Reading the interface of a nanobody against an HD domain-containing protein

The starting design is a 124-residue nanobody, modelled against an HD domain-containing protein from Actinomycetes.

Target sequence: MSLISWAYDLSEAKLRDALPRRWAHVQGVARQARTLAPVAGSDAELLEAAAILHDIGYAPDLVDTGFHPIDGATYLAKVNAPERLVHLVAHHSYAVYEAELRG

Starting nanobody: QVQLVESGGGLVQAGGSLKVSCAASGRTFRRPALAWFRQAPGKEREFVSGISPLGNTNYADSVKGRFTISRDNTKNTVSLQMDSLKPEDTAVYYCAADADGYSVQYSPSEYDYWGQGTQVTVSS

Structure prediction before any mutation:
Amino acid sequence: MSLISWAYDLSEAKLRDALPRRWAHVQGVARQARTLAPVAGSDAELLEAAAILHDIGYAPDLVDTGFHPIDGATYLAKVNAPERLVHLVAHHSYAVYEAELRG
Amino acid sequence: QVQLVESGGGLVQAGGSLKVSCAASGRTFRRPALAWFRQAPGKEREFVSGISPLGNTNYADSVKGRFTISRDNTKNTVSLQMDSLKPEDTAVYYCAADADGYSVQYSPSEYDYWGQGTQVTVSS
Repeated sequence: MSLISWAYDLSEAKLRDALPRRWAHVQGVARQARTLAPVAGSDAELLEAAAILHDIGYAPDLVDTGFHPIDGATYLAKVNAPERLVHLVAHHSYAVYEAELRG
Repeated sequence: QVQLVESGGGLVQAGGSLKVSCAASGRTFRRPALAWFRQAPGKEREFVSGISPLGNTNYADSVKGRFTISRDNTKNTVSLQMDSLKPEDTAVYYCAADADGYSVQYSPSEYDYWGQGTQVTVSS
């Protein structure tokens, strides 16, 4: 099992049944992130994992503060996910990150 | 409503081998991080070995080279093969699961699910 495979499994487990539109949305964002793989290089896997997990904080059992970037990142830290992944989920700033990768 | 059930404990002579196993019942884990802990009389529960959902294994220094952790995802079981057993390996061995864990963690507080334990006794 890879980082991406783990991330998809977790996002599906938390979102698919409870928030099916959100689950469809994060899959779309993950597909877009995958198109950046040539530019992302060694970060390609991290970017796709962050995309599939970025809205996980909306999941009913993860809601704590009600601010989903923080609630999602807090849970990912609890389950000992990579620190860079936790950071990306906490700061939903894919436009800035994408610009740096393209630059 | 998850239960972890250990089995395979017993009495063995020093230098011998034993295999302990742990099966999950109740709700289905997708692919948890799994670990073995042990507790000897009068001591704190200590990490023995763990296996992540990615298949990475970790061992306490005191058991490296002698113990082998493995998992069977189709049966939701984790096993610990213990070779070259020593009297200091005598303990109750506990199976633990972190249902959504990405990697193995060493503190008992990071594990949400625990078995009842199985006694392993190594005689000289």

Residues are numbered sequentially along each chain, without an antibody numbering scheme. All structures and outcomes here come from computer prediction, and none is measured.

The nanobody sits mainly on CDR3. Its Y102 lies against target L3, W6, N80, A81 and P82 and shares a backbone hydrogen bond with target V79. Binder D100 meets target L10, Y75 and K14, binder S103 and Q105 meet target N80, and binder D112 forms a salt bridge with target K78. In CDR1, R30 pairs with target E12 and R31 rests on target M1, while L54 in CDR2 touches target S2. Every mutation is made in the nanobody, and each mutant is built on the best design so far and compared with it.

1. Q: Is the D98E mutant predicted to bind more strongly than the starting design? A: Yes, more strongly. In CDR3, D98 only grazes target V79, whereas E98 forms a salt bridge with K78 on a target helix. Glutamate has the same charge and one more methylene, so the extra reach probably helps it find a partner. D98E is carried forward.

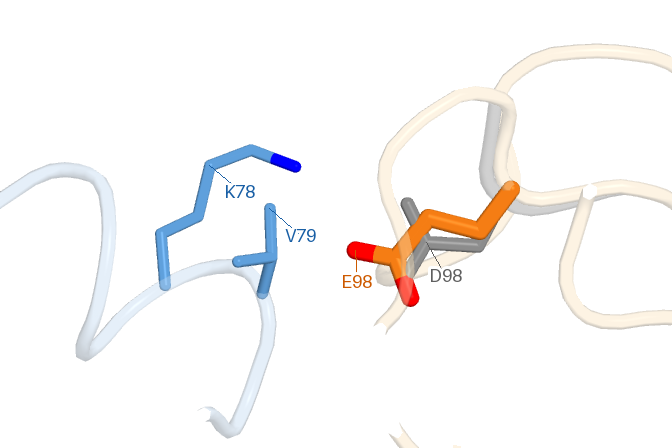
D98E beside target K78 and V79, with the old side chain in gray, the new one in orange and target residues in blue. Here and below, any dashes link polar atoms that lie close in one sampled model; the description keeps to bonds found in a majority of the models.

2. Q: Should we consider Y102F a predicted downgrade from the best design so far? A: Yes, a large one. Phenylalanine keeps all of tyrosine's contacts, and binder P53 gains packing against target W6. However, binder S103 loses its hydrogen bonds to target N80, and binder Q105 loses its bond to the target K78 backbone. The cost may lie with these neighbours, since the ring's own contacts do not explain it. Y102 stays.

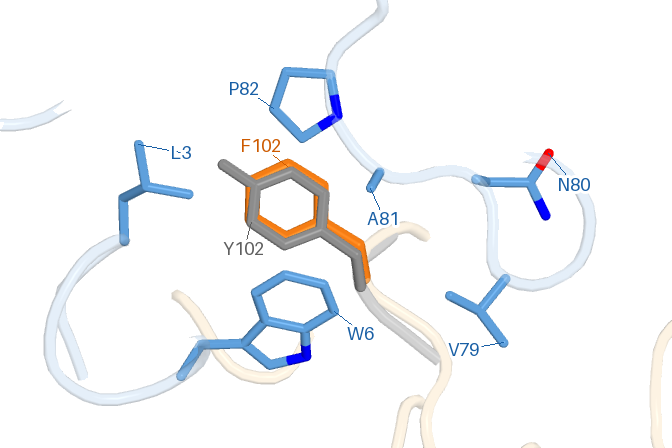
Y102F with target L3, W6, V79, N80, A81 and P82.

3. Q: Would you expect Y102N+Q105G to destabilise the complex? A: Yes, it is predicted to be far less stable. The mutant has no reliable pose. It gives up the ring lying on target L3, W6 and P82, along with the glutamine that touches target N80 and bonds to the K78 backbone. Losing a large aromatic surface is a plausible cause, but the two mutations cannot be separated, and neither is kept.

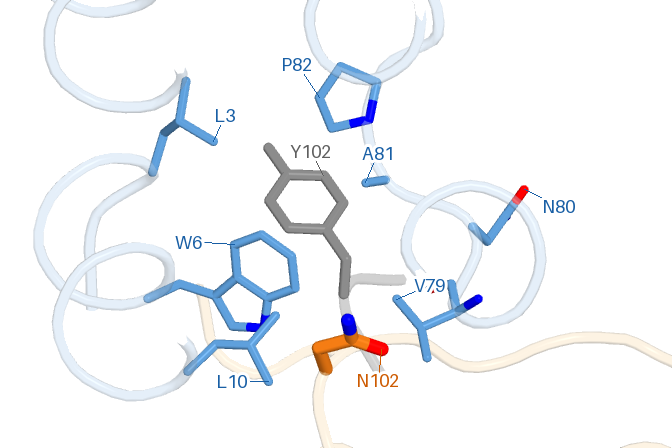
Y102N overlaid on the earlier design's pose, near target L3, W6, V79, N80 and P82.

4. Q: Is the target expected to be held less tightly after R30Q? A: Yes, much less tightly in the model. In the best design so far, this CDR1 arginine rests against A13 on a target helix. With glutamine, the binder cannot be placed with confidence. One small contact hardly explains that, though arginine's length and charge may suit a stretch of target that includes the acidic D9 and E12. R30 stays.

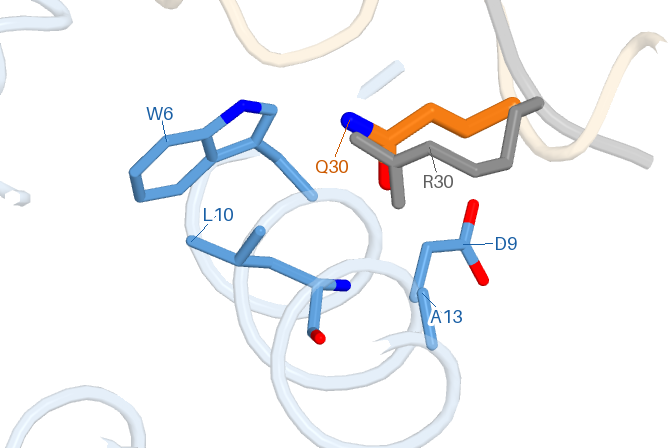
R30Q with target W6, D9, L10 and A13.

5. Q: Can we make P53L without worrying about a predicted loss of binding? A: No, binding is predicted to drop sharply. P53 in CDR2 only brushes target M1 and W6, and the leucine mutant has no dependable pose. Proline restricts the backbone, so its value may lie in shaping the loop. We keep it.

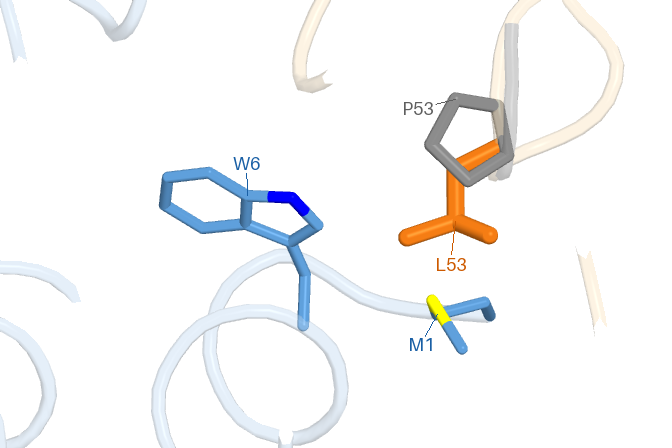
P53L overlaid on the earlier design's pose, beside target M1 and W6.

6. Q: Does P53E strengthen the binder's modelled hold on the target? A: No, the modelled hold is far weaker. Proline's light touch on target M1 and W6 again gives way to an uncertain pose. A charge may be unwelcome beside these nonpolar residues, but leucine also fares badly, which points toward the loss of proline itself. P53 remains.

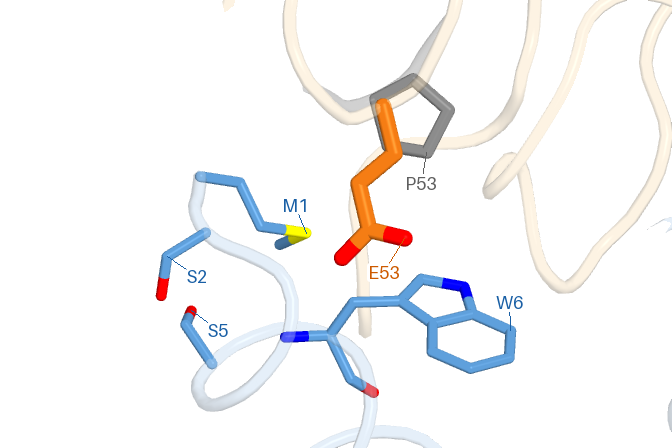
P53E overlaid on the earlier design's pose, near target M1, S2, S5 and W6.

7. Q: Is the S103N mutant a stronger binder in the prediction? A: No, it is predicted to be weaker. S103 in CDR3 hydrogen-bonds to both the backbone and the side chain of N80, in a target loop. Asparagine keeps the backbone bond but merely leans on the side chain. A compact hydroxyl seems to fit here better than a larger amide, and serine stays.

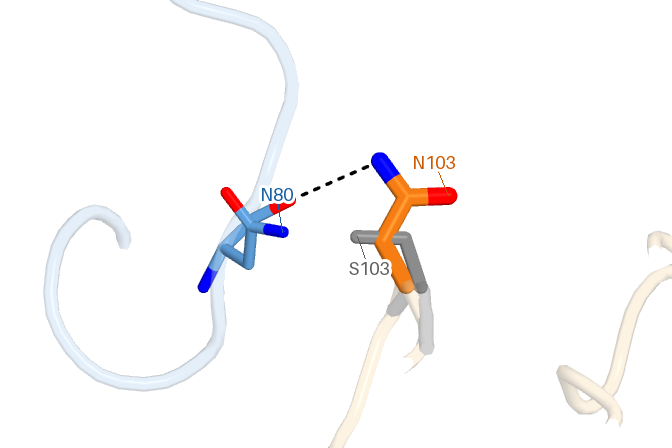
S103N beside target N80.

8. Q: Does G101N+S103N count as a predicted downgrade? A: Yes, a severe one. Before the change, the backbone of binder G101 bonds to target W6, and S103 bonds to target N80. Afterwards there is no trustworthy pose. S103N alone costs less, suggesting that replacing the glycine adds harm, although G101N is not tested by itself. Both mutations are dropped.

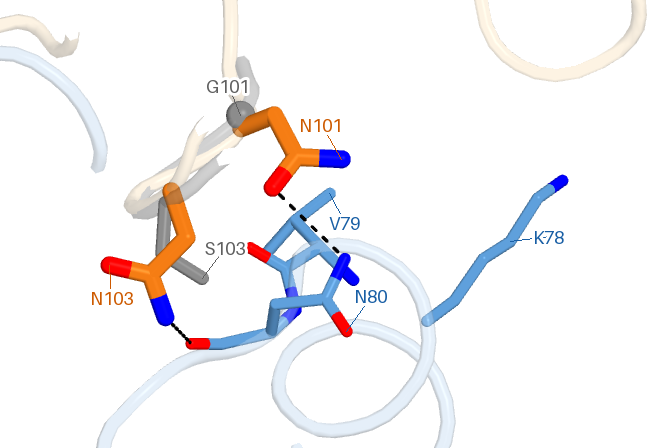
G101N+S103N with target K78, V79 and N80.

9. Q: Would you expect G101K to make the complex less stable? A: Yes, computed stability falls a long way. The glycine's backbone bond to target W6 gives way to a pose too uncertain to read. Both mutants that put a side chain here fare badly, so CDR3 may need glycine's small size or its backbone freedom just before the aromatic ring. G101 stays.

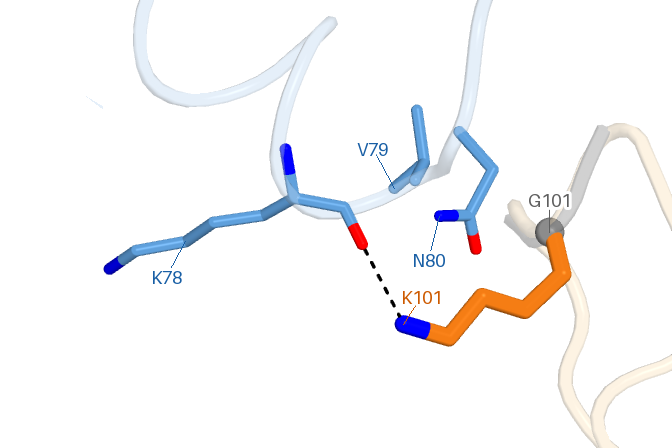
G101K with target K78, V79 and N80.

10. Q: Will the modelled grip on the target loosen after P53I? A: Yes, the modelled grip loosens greatly. Proline skims target M1 and W6, while isoleucine yields no convincing pose. With two hydrophobic replacements and an acidic one behaving alike, proline's compact, rigid shape is the likeliest common explanation. It is retained.

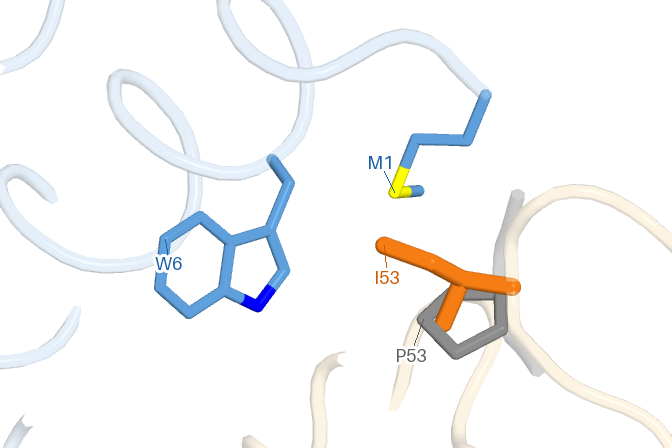
P53I beside target M1 and W6.

11. Q: Can we introduce P32N and expect binding to hold up? A: Yes, binding is predicted to improve. Neither residue at this CDR1 position touches the target steadily, but the neighbours shift. Binder R31 leaves target M1 for W6, gaining packing and a backbone hydrogen bond, and binder R30 settles against M1. Meanwhile binder S103 loses its bonds to target N80. Removing this proline probably lets CDR1 lie more favorably against the target helix. P32N joins D98E.

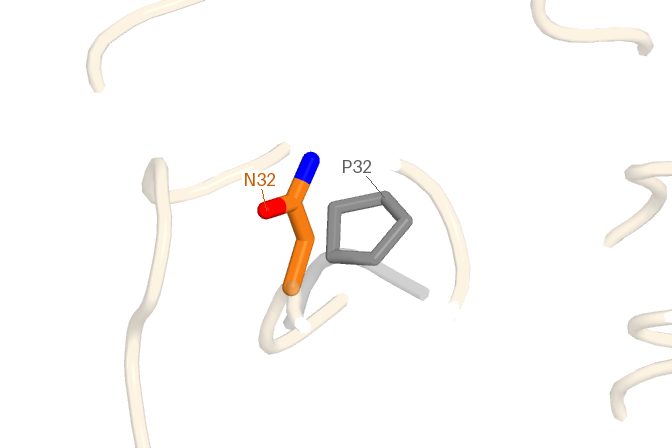
P32N, with no target residue close enough to be drawn.

12. Q: Does S103L tighten the predicted hold on the target? A: No, binding is predicted to be much weaker. Serine now only grazes target V79 and N80. Leucine presses against N80, but binder Q105 loses its own contact there, and binder R31 loses its backbone bond to target W6. The replacement may disturb the seating of the whole binder, and it is dropped.

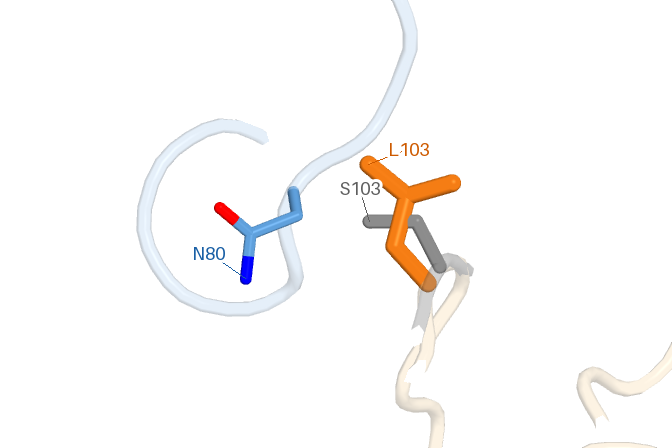
S103L beside target N80.

13. Q: Is the S103A mutant computed to be a stronger binder than the best design so far? A: No, far weaker. Alanine rests on target N80 where serine makes only faint contact with V79 and N80, so the contacts do not explain the drop. Bulk cannot be the whole story at this position. Asparagine, leucine and alanine all lack serine's hydroxyl, which may help organise the loop. S103 stays.

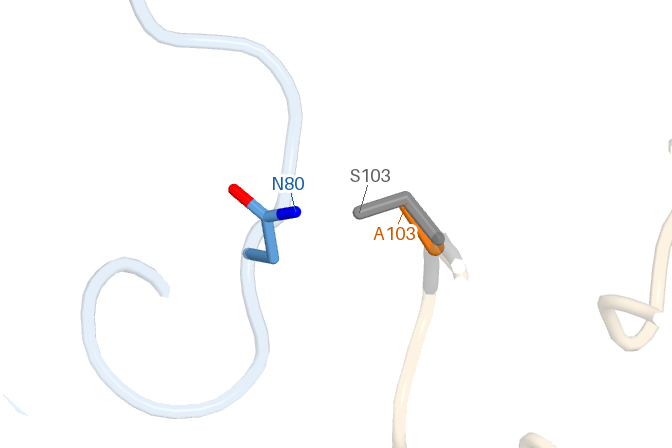
S103A beside target N80.

14. Q: Should Q105Y be read as a downgrade in predicted binding? A: Yes, a large downgrade. Glutamine and tyrosine both lie against target N80, and the mutant adds salt bridges from binder E98 and D112 to target K78. Yet binder R31 loses both its packing and its backbone bond with target W6. Exposed salt bridges may be poor payment for that hold on the tryptophan. Q105 is kept.

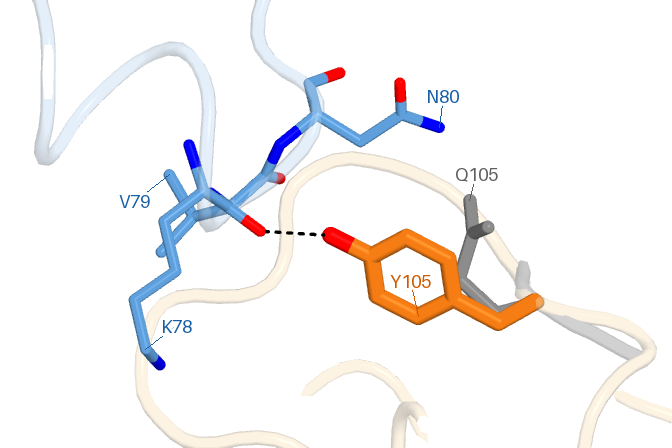
Q105Y with target K78, V79 and N80.

15. Q: Would you expect A99K+Y102F to destabilise the complex? A: No, the model finds it more stable. A99 in CDR3 scarcely reaches target Y75 and V79, while K99 comes close to target K14, a like charge. F102 keeps tyrosine's packing on target L3, W6, A81 and P82 and the backbone bond with V79, but no longer lies on N80. These contacts do not explain the gain. Y102F alone fares badly before P32N is present, so its effect may depend on context, and neither mutation can take the credit. Both are carried forward.

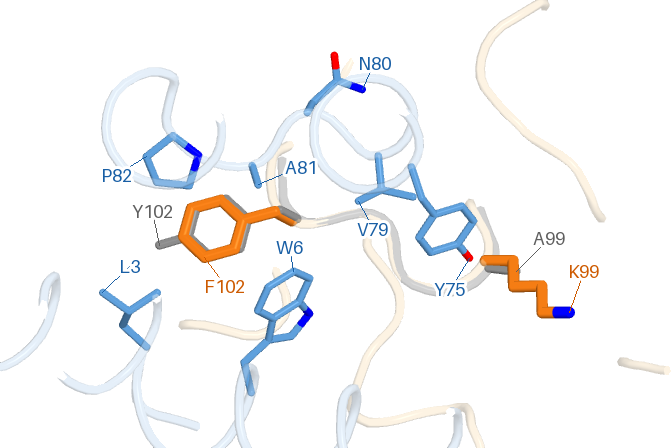
A99K+Y102F with target L3, W6, Y75, V79, N80, A81 and P82.

16. Q: Is the target predicted to be bound less tightly after R31E? A: Yes, far less tightly. By now R31 lies along target W6, D9 and L10, with a backbone bond to W6 and a salt bridge to D9. The glutamate mutant has no reliable pose. Reversing the charge would put two acids face to face, a likely source of repulsion. R31 stays.

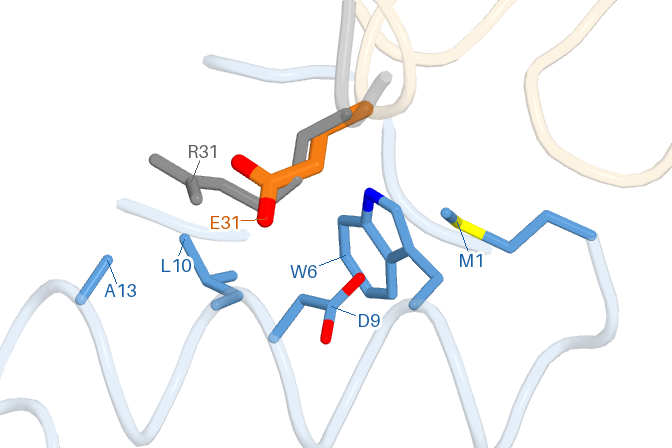
R31E with target M1, W6, D9, L10 and A13.

17. Q: Can we make D100Y+F102T without losing predicted binding? A: No, predicted binding falls steeply. Binder D100 touches target L10 and hydrogen-bonds to Y75, while F102 covers the patch around target L3, W6 and P82. With both replaced, the model cannot settle on a pose. A ring at 100 apparently does not make up for removing the one at 102, but either mutation could be responsible. Neither is kept.

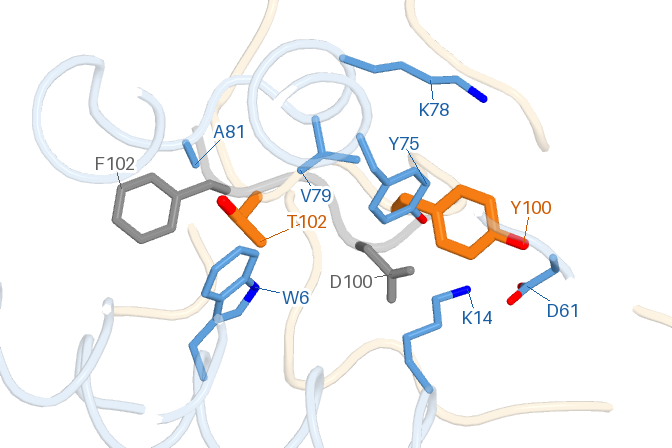
D100Y+F102T overlaid on the earlier design's pose, near target W6, K14, Y75, K78 and V79.

18. Q: Does E98R strengthen the computed hold on the target? A: No, predicted binding stays roughly where it was. At this stage E98 hydrogen-bonds to target N80. Arginine does too, and also touches target V79 and bonds to the backbones of K78 and V79, while binder Q105 trades packing on N80 for a hydrogen bond. Opposite charges doing equally well suggests that reach and polarity matter more here than charge. E98 stays.

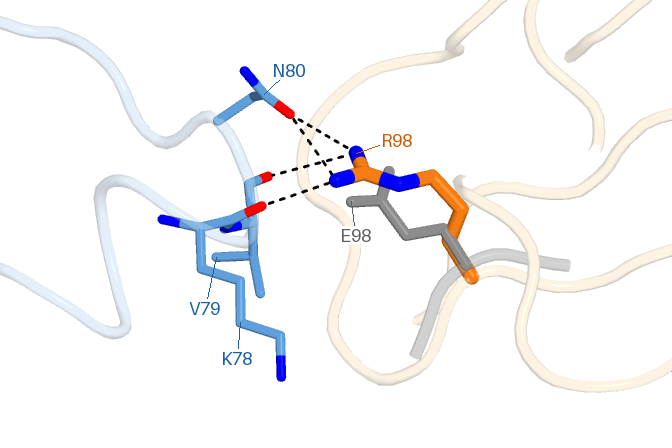
E98R with target K78, V79 and N80.

The best design overall is the mutant from number 15, carrying P32N+D98E+A99K+Y102F. It is predicted to bind far better than the starting design, with a confidently modelled interface.

Final nanobody: QVQLVESGGGLVQAGGSLKVSCAASGRTFRRNALAWFRQAPGKEREFVSGISPLGNTNYADSVKGRFTISRDNTKNTVSLQMDSLKPEDTAVYYCAAEKDGFSVQYSPSEYDYWGQGTQVTVSS

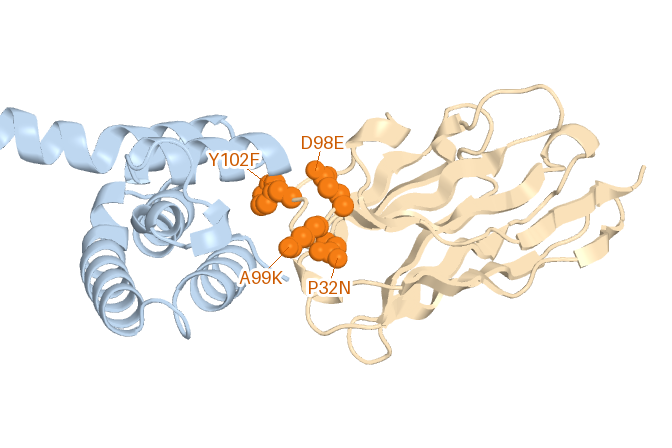
The whole final complex, with the target in pale blue, the binder in pale orange and the side chains that differ from the start as orange spheres.

What does this target want from a binder? The predictions favor an aromatic ring at binder position 102, covering target L3, W6, A81 and P82 above a backbone bond to V79. Whether tyrosine or phenylalanine serves better seems to depend on the rest of the design. They also favor arginines at binder 30 and 31, which both end up paired with target D9, with R31 lying along W6 and L10. Binder D100 holds target L10 and Y75, and a long polar side chain at 98 and glutamine at 105 meet target N80.

Around these contacts, the predictions favor residues that probably shape the binder's loops: proline at 53 beside target M1 and W6, glycine at 101, serine at 103, and asparagine over proline at 32. Lysine at 99 is supported only together with F102. They argue against an acid at 31, glutamine at 30, tyrosine at 105, and combinations that remove the ring at 102. Extra contacts alone are no guide, since mutants that add them while loosening R31's hold on target W6 are predicted to bind much more weakly.